Target, a CHRD domain-containing protein from Deinococcus: MQARTLILGVFSLILASCAQQVPAGTSGLFAKLQGSNVVPAVTTDAWGYANATLNGTDLNITGAFYRLSGKATSIELRQAKVGSNGGTVVCTLDIPEASREAKTGSFGKLCTAKDHGIQEDLVKTGNYYITVNTAANPAGEIRGQLGYE

Starting antibody Fv, numbered sequentially along each chain: VH: DVQLQESGPSLVKPSQTLSLTCSVTGDSVARSMLSWIRKFPGNRLEYMGYVFYRGDTIYNPSLKSRISITRDTSKNQYYLDLNSVTTEDTATYYCANSMRSYWGQGTLVTVSA VL: DIVLTQSPATLSVTPGNSVSLSCRASQSVDAALHWYQQKSHESPRLLIKFVSERASGIPSRFSGSGSGTDFTLSINSVETEDFGMYFCQQDEDWPYTFGGGTKLEIK

A model of the two together, with the target as the first chain:
């Protein structure tokens, strides 16, 4: 699985026409989950990550969180550009039973277009983010944009 | 598919520096995370160090200042340097991704005169 | 450092029987407890992550349970390919640590 193709933005060839296609070797979206990415920034020892693959408008997300201040109260996919907060929850991610009361654990979900109308071009341009919310930080303790880099 | 492969010398003399390379295919070193782990004779495993996705490192205190982990994004490789080795550093050395879902084949390094 | 104590050190079993392997942590590791299999001359293979989640390609006869300090790997109906070493590992607190292993061998 390749991280990026030379077609994606480098050649400037048919960029608009490629909005509906997943570039070869670029199905791996990644988010770095950190307190410094929260708006406004949160000081925390917590961190995490997410991997995602985009197939049409379906977004399969898996990830992990480490050393939260308390259990995750919710983990959400939201739409906003970096530095801004999104208004609506696009997809609420699942927390497996062993991780539901844990400060370190995993999460994931297949988020489908039926749920919230995921927009492929906005995914590809970094306009979706994951937030891990806790009681101490209900608007997010750690956050990261999903991106190909 | 992510693939990892260790390479380097199989024999190192005491007091020298042990230098190993982890070659990565199927993922980019620039955004990935990586662990160096070694297995001593007798099946004891030790987590040596971890590289975060921004390039920050954290090292096992048992190795003190002897260890250095670096990367080269243009070659898509990670490197392990272990200074001032002794016979107690004889082990099979592995690199593994952040989830340890992919491991290299391992390389046995013997430290002897 | 968080010490992971695995028991028993060796477990002899007839293929087709079920076994449980124990891992006990010296302090809580939350859900950050993982299990690996290592057969002779092979690299470790991730079996179970975060207590109970099977890694990709791992047969359903493998399952994990526990929380906090006490964890169990269960193998239902052991097959001949399952013999080898089993390690638990925590990544709750640095340095990350492994248990001493349980050898699963044919009876």
């Amino acid at each position: 699985m390749q991280a990026r193709t030379l077609i994606l933005g480098v050649f400037s060839l048919i960029l608009a026409s490629c909005a509906q296609q997943v570039p070869a070797g670029t199905s791996g979206l990644f988010a770095k989950l950190q307190g410094s990415n929260v708006v406004p920034a949160v000081t925390t020892d917590a961190w995490g990550y997410a991997n995602a693959t985009l197939n049409g408008t379906d977004l399969n997300i898996t990830g992990a969180f480490y050393r939260l201040s308390g259990k995750a109260t919710s983990i959400e996919l939201r739409q906003a550009k970096v530095g801004s907060n999104g208004g609506t929850v696009v997809c609420t991610l699942d927390i497996p039973e062993a991780s539901r009361e844990a400060k370190t654990g995993s999460f994931g979900k297949l988020c489908t277009a039926k749920d919230h109308g995921i927009q492929e071009d906005l995914v590809k341009t970094g306009n979706y983010y994951i937030t891990v919310n806790t009681a101490a930080n209900p608007a997010g303790e750690i956050r990261g944009q999903l991106g190909y880099e | 598919d992510v693939q990892l492969q260790e390479s380097g010398p199989s024999l190192v003399k005491p007091s020298q520096t042990l230098s190993l390379t982890c070659s990565v295919t199927g993922d980019s070193v620039a955004r990935s995370m990586l662990s160096w782990i070694r297995k001593f004779p007798g099946n004891r495993l030790e987590y040596m160090g971890y590289v975060f996705y921004r390039g920050d490192t954290i090292y096992n205190p048992s190795l003190k200042s002897r260890i250095s982990i670096t990367r080269d994004t243009s070659k898509n490789q990670y490197y392990l340097d272990l200074n001032s080795v002794t016979t107690e550093d004889t082990a099979t050395y592995y690199c593994a991704n952040s989830m340890r879902s992919y491991w290299g084949q391992g390389t046995l390094v013997t430290v002897s005169a | 450092d968080i010490v992971l104590t695995q028991s028993p050190a060796t477990l002899s079993v007839t293929p087709g029987n079920s076994v449980s392997l124990s891992c006990r942590a010296s302090q809580s590791v939350d859900a950050a407890l993982h299990w690996y299999q290592q057969k002779s001359h092979e690299s470790p293979r991730l079996l179970i992550k975060f207590v109970s989640e099977r890694a990709s390609g791992i047969p359903s006869r493998f399952s994990g349970s526990g929380s906090g300090t006490d964890f169990t790997l269960s193998i239902n109906s052991v097959e001949t390919e399952d013999f080898g070493m089993y390690f638990c590992q925590q990544d709750e607190d640095w340095p990350y640590t492994f248990g001493g292993g349980t050898k699963l061998e044919i009876k």

The site was a face of strands with adjoining loops and a little helix. In the starting model, the heavy chain covered target F30, K32, W47 and Y49. The light chain met target A64, Y66 and the stretch from P96 to S106, hydrogen bonding through its acidic D30, E53, D91 and E92. Every structure and binding outcome here was computed, not measured. Each trial was compared with the parent sequence, meaning the best design up to that point.

Trial 1 was light-chain V51Y/Y96N. V51 in CDR-L2 rested on target A98, while Y96 in CDR-L3 only grazed target W47. Predicted binding resembled that of the parent sequence, which was retained. Y51 still met A98, N96 had no steady contact, and a shift in pose rearranged the CDR-H1 contacts. Position 51 apparently had room for a ring but gained little from one.

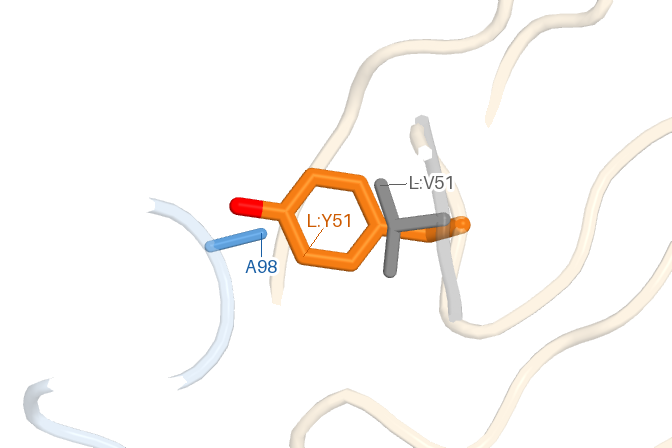
Light-chain V51Y beside target A98, with the old side chain in gray, the new one in orange and target residues in blue. In every panel, a dashed line is a polar contact in that particular model; the discussion ignores those that don't recur across predictions.

Trial 2 was heavy-chain M99I/light-chain D91N. M99 in CDR-H3 lay against target Y49, and D91 in CDR-L3 both leaned on and hydrogen bonded to target Y66. The pair seemed to hurt predicted binding badly and was dropped. I99 still reached Y49, and N91 kept the hydrogen bond, but packing was lost at Y66 and between light-chain A32 and target T104. Branched isoleucine may have fitted the surface poorly, or the neutral amide may have been a weaker partner for the tyrosine hydroxyl.

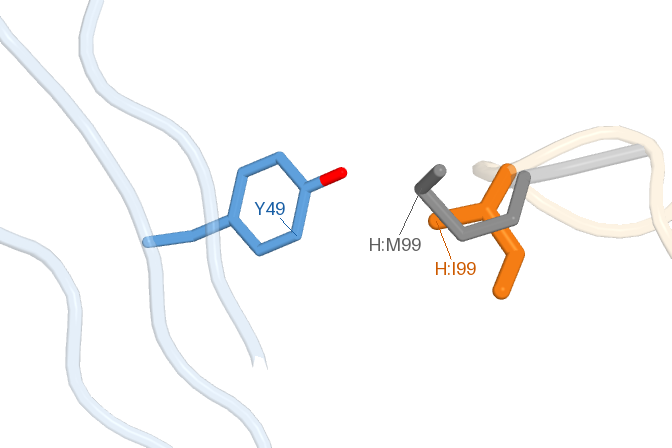
Heavy-chain M99I next to target Y49.

Trial 3 was heavy-chain R31V/light-chain A31Y. R31 in CDR-H1 hydrogen bonded to the backbone of target G28 and lay against target F30. A31 in CDR-L1 lightly brushed target A98, S99, A102 and T104. Modelled affinity moved sharply downward, and neither substitution was kept. In a different pose, V31 only skimmed F30 and target N51, while Y31 rested on A102. Valine's inability to hydrogen bond through its side chain may have mattered, as may the tyrosine's bulk.

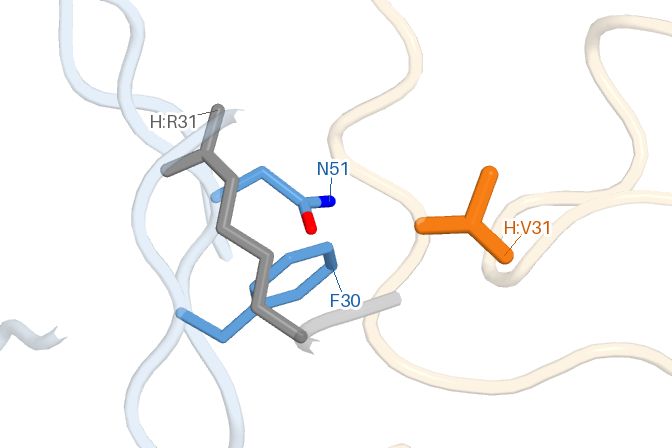
Heavy-chain R31V with target F30 and N51.

Trial 4 was heavy-chain Y53N/light-chain E53D. Y53 in CDR-H2 sat against target F30 and K32, while E53 in CDR-L2 touched target P96 and hydrogen bonded to target S106. Predicted affinity was severely compromised, so the parent sequence stayed. N53 kept F30 but lost K32, and D53 scarcely reached either former partner. Both side chains were probably too short, and a new contact between light-chain F50 and target Y66 did not compensate.

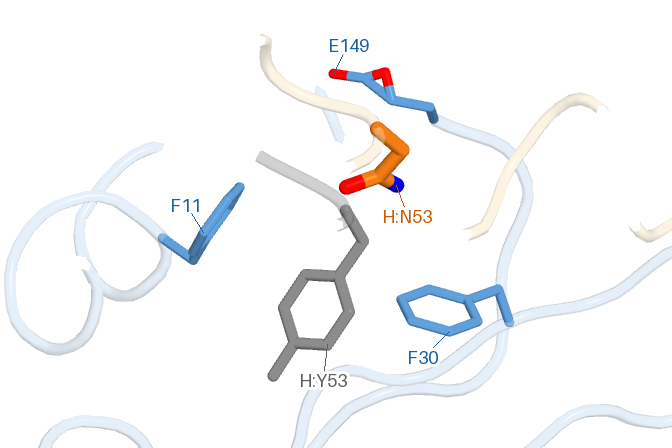
Heavy-chain Y53N with target F11, F30 and E149.

Trial 5 was heavy-chain R54T/light-chain A32F. R54 in CDR-H2 had only glancing contact with target K32 and Q34, and A32 in CDR-L1 sat against target T104. Versus the parent sequence, the variant was predicted to bind far worse and was discarded. It had no reliable pose from which to read contacts. Crowding is plausible, since a phenyl ring replaced a methyl group already touching the target.

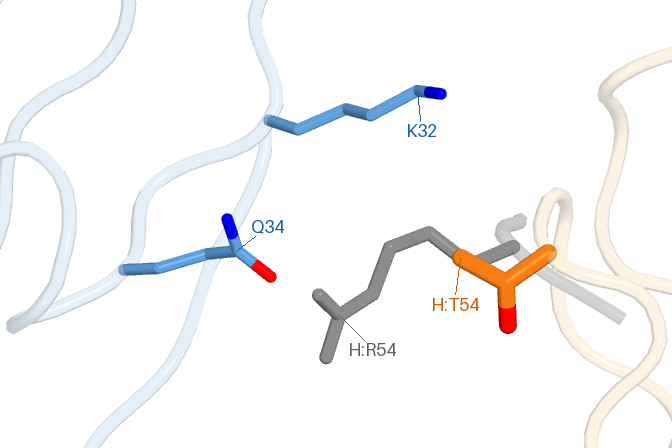
Heavy-chain R54T near target K32 and Q34, with the variant overlaid on the parent sequence's pose.

Trial 6 was heavy-chain S28T/light-chain D30Y. S28 in CDR-H1 had no steady partner, whereas D30 in CDR-L1 touched target A102 and hydrogen bonded to the backbone of target K103. Computed binding trailed far behind that of the parent sequence, and the pair was set aside. The pose shifted, leaving T28 brushing target S27 and T53, and Y30 brushing K103 and target T104. Losing the aspartate's hold on the loop backbone seems the likelier cause.

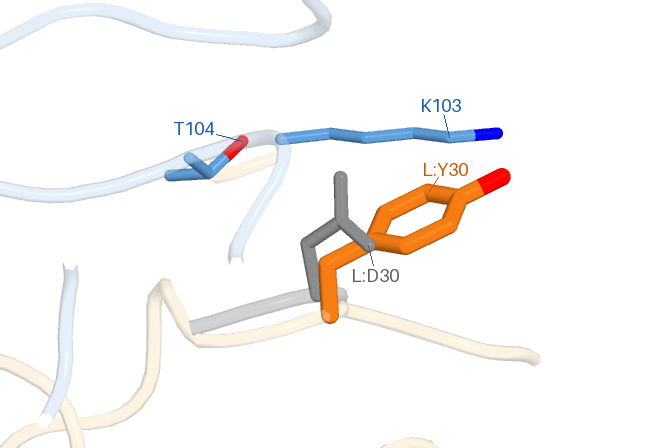
Light-chain D30Y beside target K103 and T104.

Trial 7 was heavy-chain Y53W/light-chain F50Y. Y53 contacted target F30 and K32, and F50 in CDR-L2 lay across target A64, G105 and S106. These substitutions seemed very damaging to predicted binding and were not carried forward. The complex could not be modelled with confidence. Tryptophan may have been too large, or the added hydroxyl may have found no room where F50 lay close to the strands.

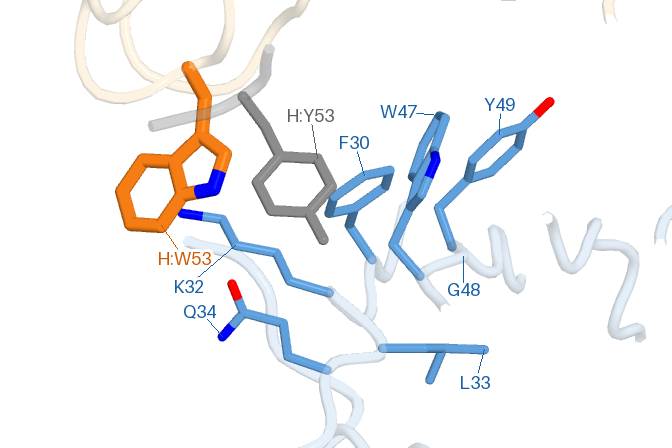
Heavy-chain Y53W overlaid on the parent sequence's pose, among target residues including F30, K32, W47 and Y49.

Trial 8 was light-chain D30W/A32T. In the parent sequence, D30 held target A102 and the K103 backbone, and A32 met target T104. Expected affinity fell steeply, and the variant was dropped. No dependable pose emerged. Removing the carboxylate while enlarging both residues may have spoiled the fit of CDR-L1 against this part of the target.

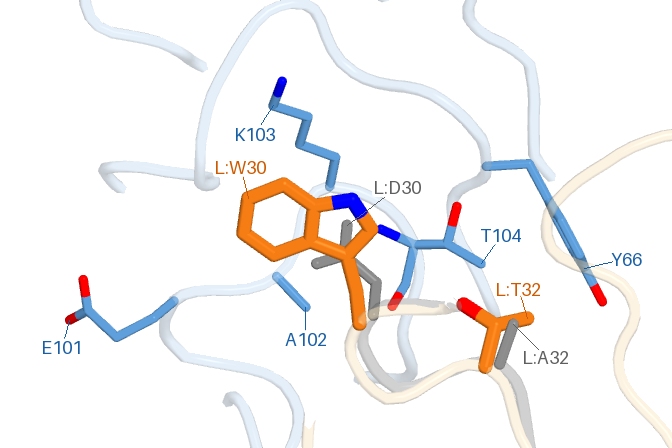
Light-chain D30W/A32T overlaid on the parent sequence's pose, near target Y66 and E101 through T104.

Trial 9 was heavy-chain R31N/D56E. R31 engaged target F30 and the G28 backbone, while D56 in CDR-H2 had no consistent contact. Predicted affinity improved, and this variant became the parent sequence. In a shifted pose, N31 nestled against G28 and hydrogen bonded to the backbones of both G28 and target E149. E56 formed a salt bridge with target K32. An amide suits exposed backbone, and glutamate's extra methylene probably brought its charge within reach of the lysine, though their separate contributions are unknown.

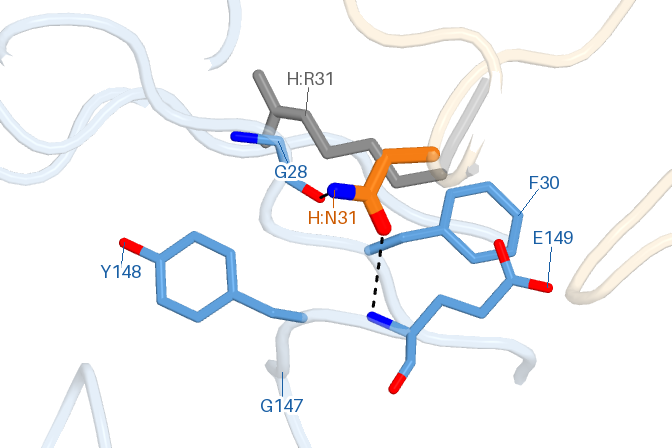
Heavy-chain R31N with target G28, F30, G147, Y148 and E149.

Trial 10 was heavy-chain S28P/R54E. S28 still lacked a steady partner, and R54 now hydrogen bonded to the backbone of target E149. Versus the parent sequence, the variant was predicted to bind about equally well, so it was not adopted. P28 grazed target G28 and F30, and E54 formed a salt bridge with target K32. As the pose shifted, heavy-chain N31 lost its hydrogen bonds, while heavy-chain S32 gained one to target N51. Gains and losses may have cancelled.

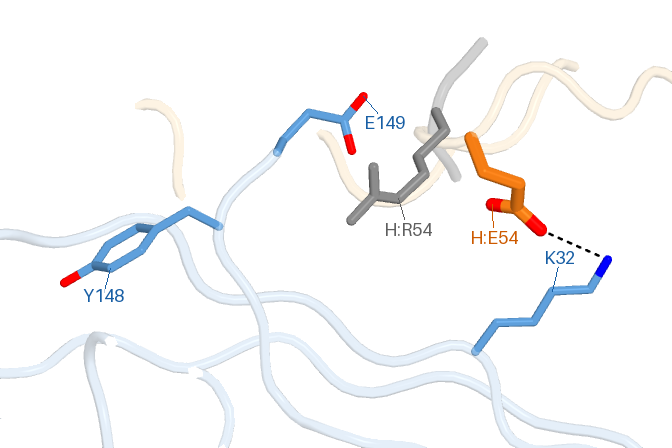
Heavy-chain R54E with target K32, Y148 and E149.

Trial 11 was heavy-chain Y53F/M99F. Y53 at this stage rested on target F30, and M99 on target Y49. Predicted binding surpassed that of the parent sequence, and both substitutions were carried forward. F53 spread across target F30, A31, K32 and E149, while F99 covered Y49, T62, G63 and A64. The pose shifted so that heavy-chain A30 and S32 hydrogen bonded to target N51, and heavy-chain N31 gave up its backbone contacts. Shedding a hydroxyl may have let one ring settle more closely, while the other offered a broad, flat surface to the strands. Neither was tested alone.

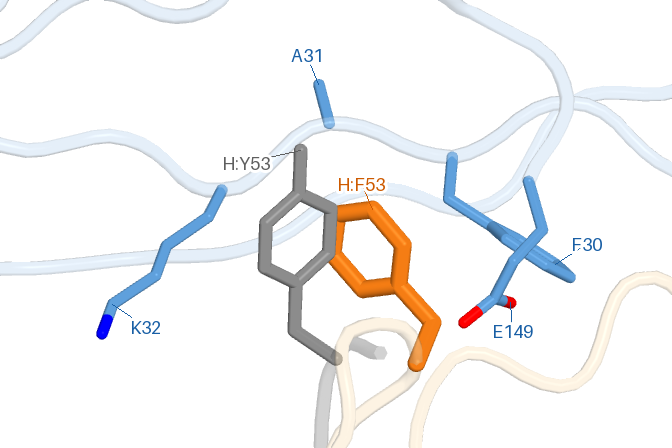
Heavy-chain Y53F against target F30, A31, K32 and E149.

Trial 12 was heavy-chain S32N/F52M. S32 in CDR-H1 touched target F30 and hydrogen bonded to target N51, while F52 in CDR-H2 contacted target K32, W47 and Y49. The pair seemed to matter little for predicted binding, and the parent sequence stood. N32 had no steady contact, heavy-chain A30 lost its bond to N51, and heavy-chain F53 lost some packing. M52, however, lay against F30, W47 and Y49. Flexible methionine apparently suited this aromatic patch, and those N51 bonds may have been dispensable.

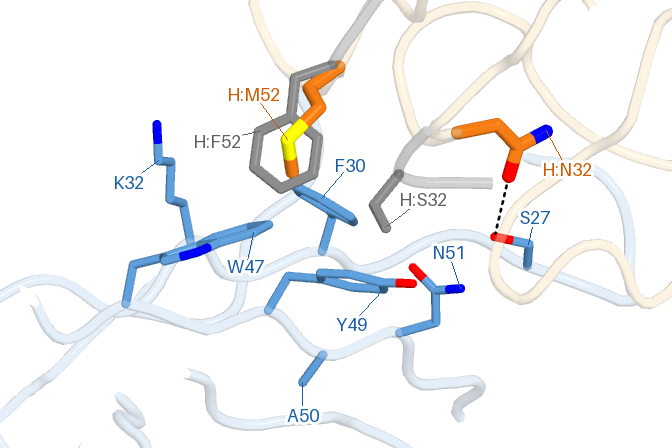
Heavy-chain S32N/F52M among target residues including F30, W47, Y49 and N51.

Trial 13 was heavy-chain F53R/light-chain K49E. F53 contacted target F30, A31, K32 and E149, while the framework residue K49 just reached target T62. Modelled affinity moved downward, and the variant was not kept. The antibody took a different pose, with R53 only grazing E149, and E49 faintly touching target F11, S12 and L15. Arginine probably could not replace the ring's packing, especially beside a lysine, although the light-chain charge reversal may also have contributed.

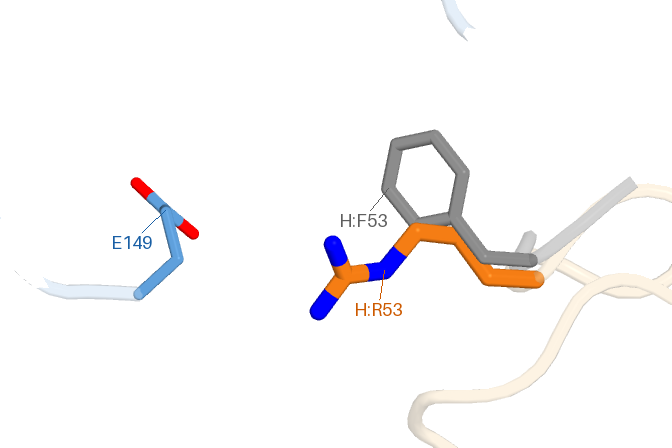
Heavy-chain F53R near target E149.

Trial 14 was heavy-chain M33L/light-chain A32G. M33 in CDR-H1 lay against target Y49, and A32 now had only slight contact with target T104. Predicted affinity was heavily compromised, so the parent sequence remained. Both new residues kept similar contacts, but the pose shifted and heavy-chain A30 and S32 lost their hydrogen bonds to target N51. Trial 12 tolerated that loss, so the contacts do not readily explain the drop. Leucine's branching or glycine's flexibility may have unsettled a loop.

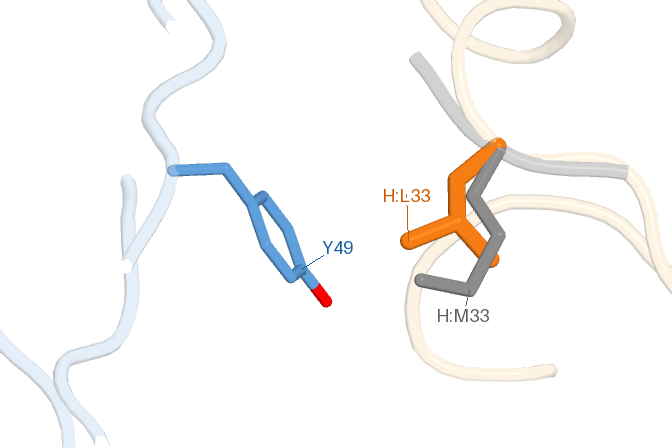
Heavy-chain M33L next to target Y49.

The best design overall came from trial 11. It carried heavy-chain R31N/Y53F/D56E/M99F with an unchanged light chain, had a confidently modelled interface, and was predicted to bind far better than the start.

Final sequence: VH: DVQLQESGPSLVKPSQTLSLTCSVTGDSVANSMLSWIRKFPGNRLEYMGYVFFRGETIYNPSLKSRISITRDTSKNQYYLDLNSVTTEDTATYYCANSFRSYWGQGTLVTVSA VL: DIVLTQSPATLSVTPGNSVSLSCRASQSVDAALHWYQQKSHESPRLLIKFVSERASGIPSRFSGSGSGTDFTLSINSVETEDFGMYFCQQDEDWPYTFGGGTKLEIK

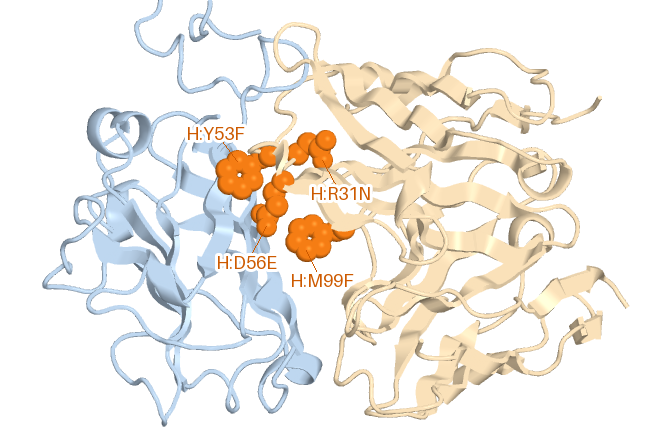
The final complex, with the target in pale blue, the binder in pale orange and side chains that differ from the start as orange spheres.

Because substitutions came in pairs, the preferences at individual positions are inferences. On the heavy chain, the predictions favor phenylalanine at 53 against target F30 through K32, and at 99 against target Y49 and T62 through A64. They also favor a hydrophobic residue at 52 over target W47, methionine at 33, and glutamate at 56 to reach target K32. Asparagine is the best-supported choice at 31, although its backbone bonds did not persist. Variants with asparagine, tryptophan or arginine at 53, or isoleucine at 99, all fared worse.

On the light chain, the predictions favor keeping F50 against target A64, G105 and S106, along with the acidic hydrogen bonders: D30 to the backbone of target K103 and T104, E53 to S106, D91 to Y66 and E92 to T104. They argue against shortening E53, neutralizing D91, replacing A32, or putting bulky aromatics at light-chain positions 30 through 32.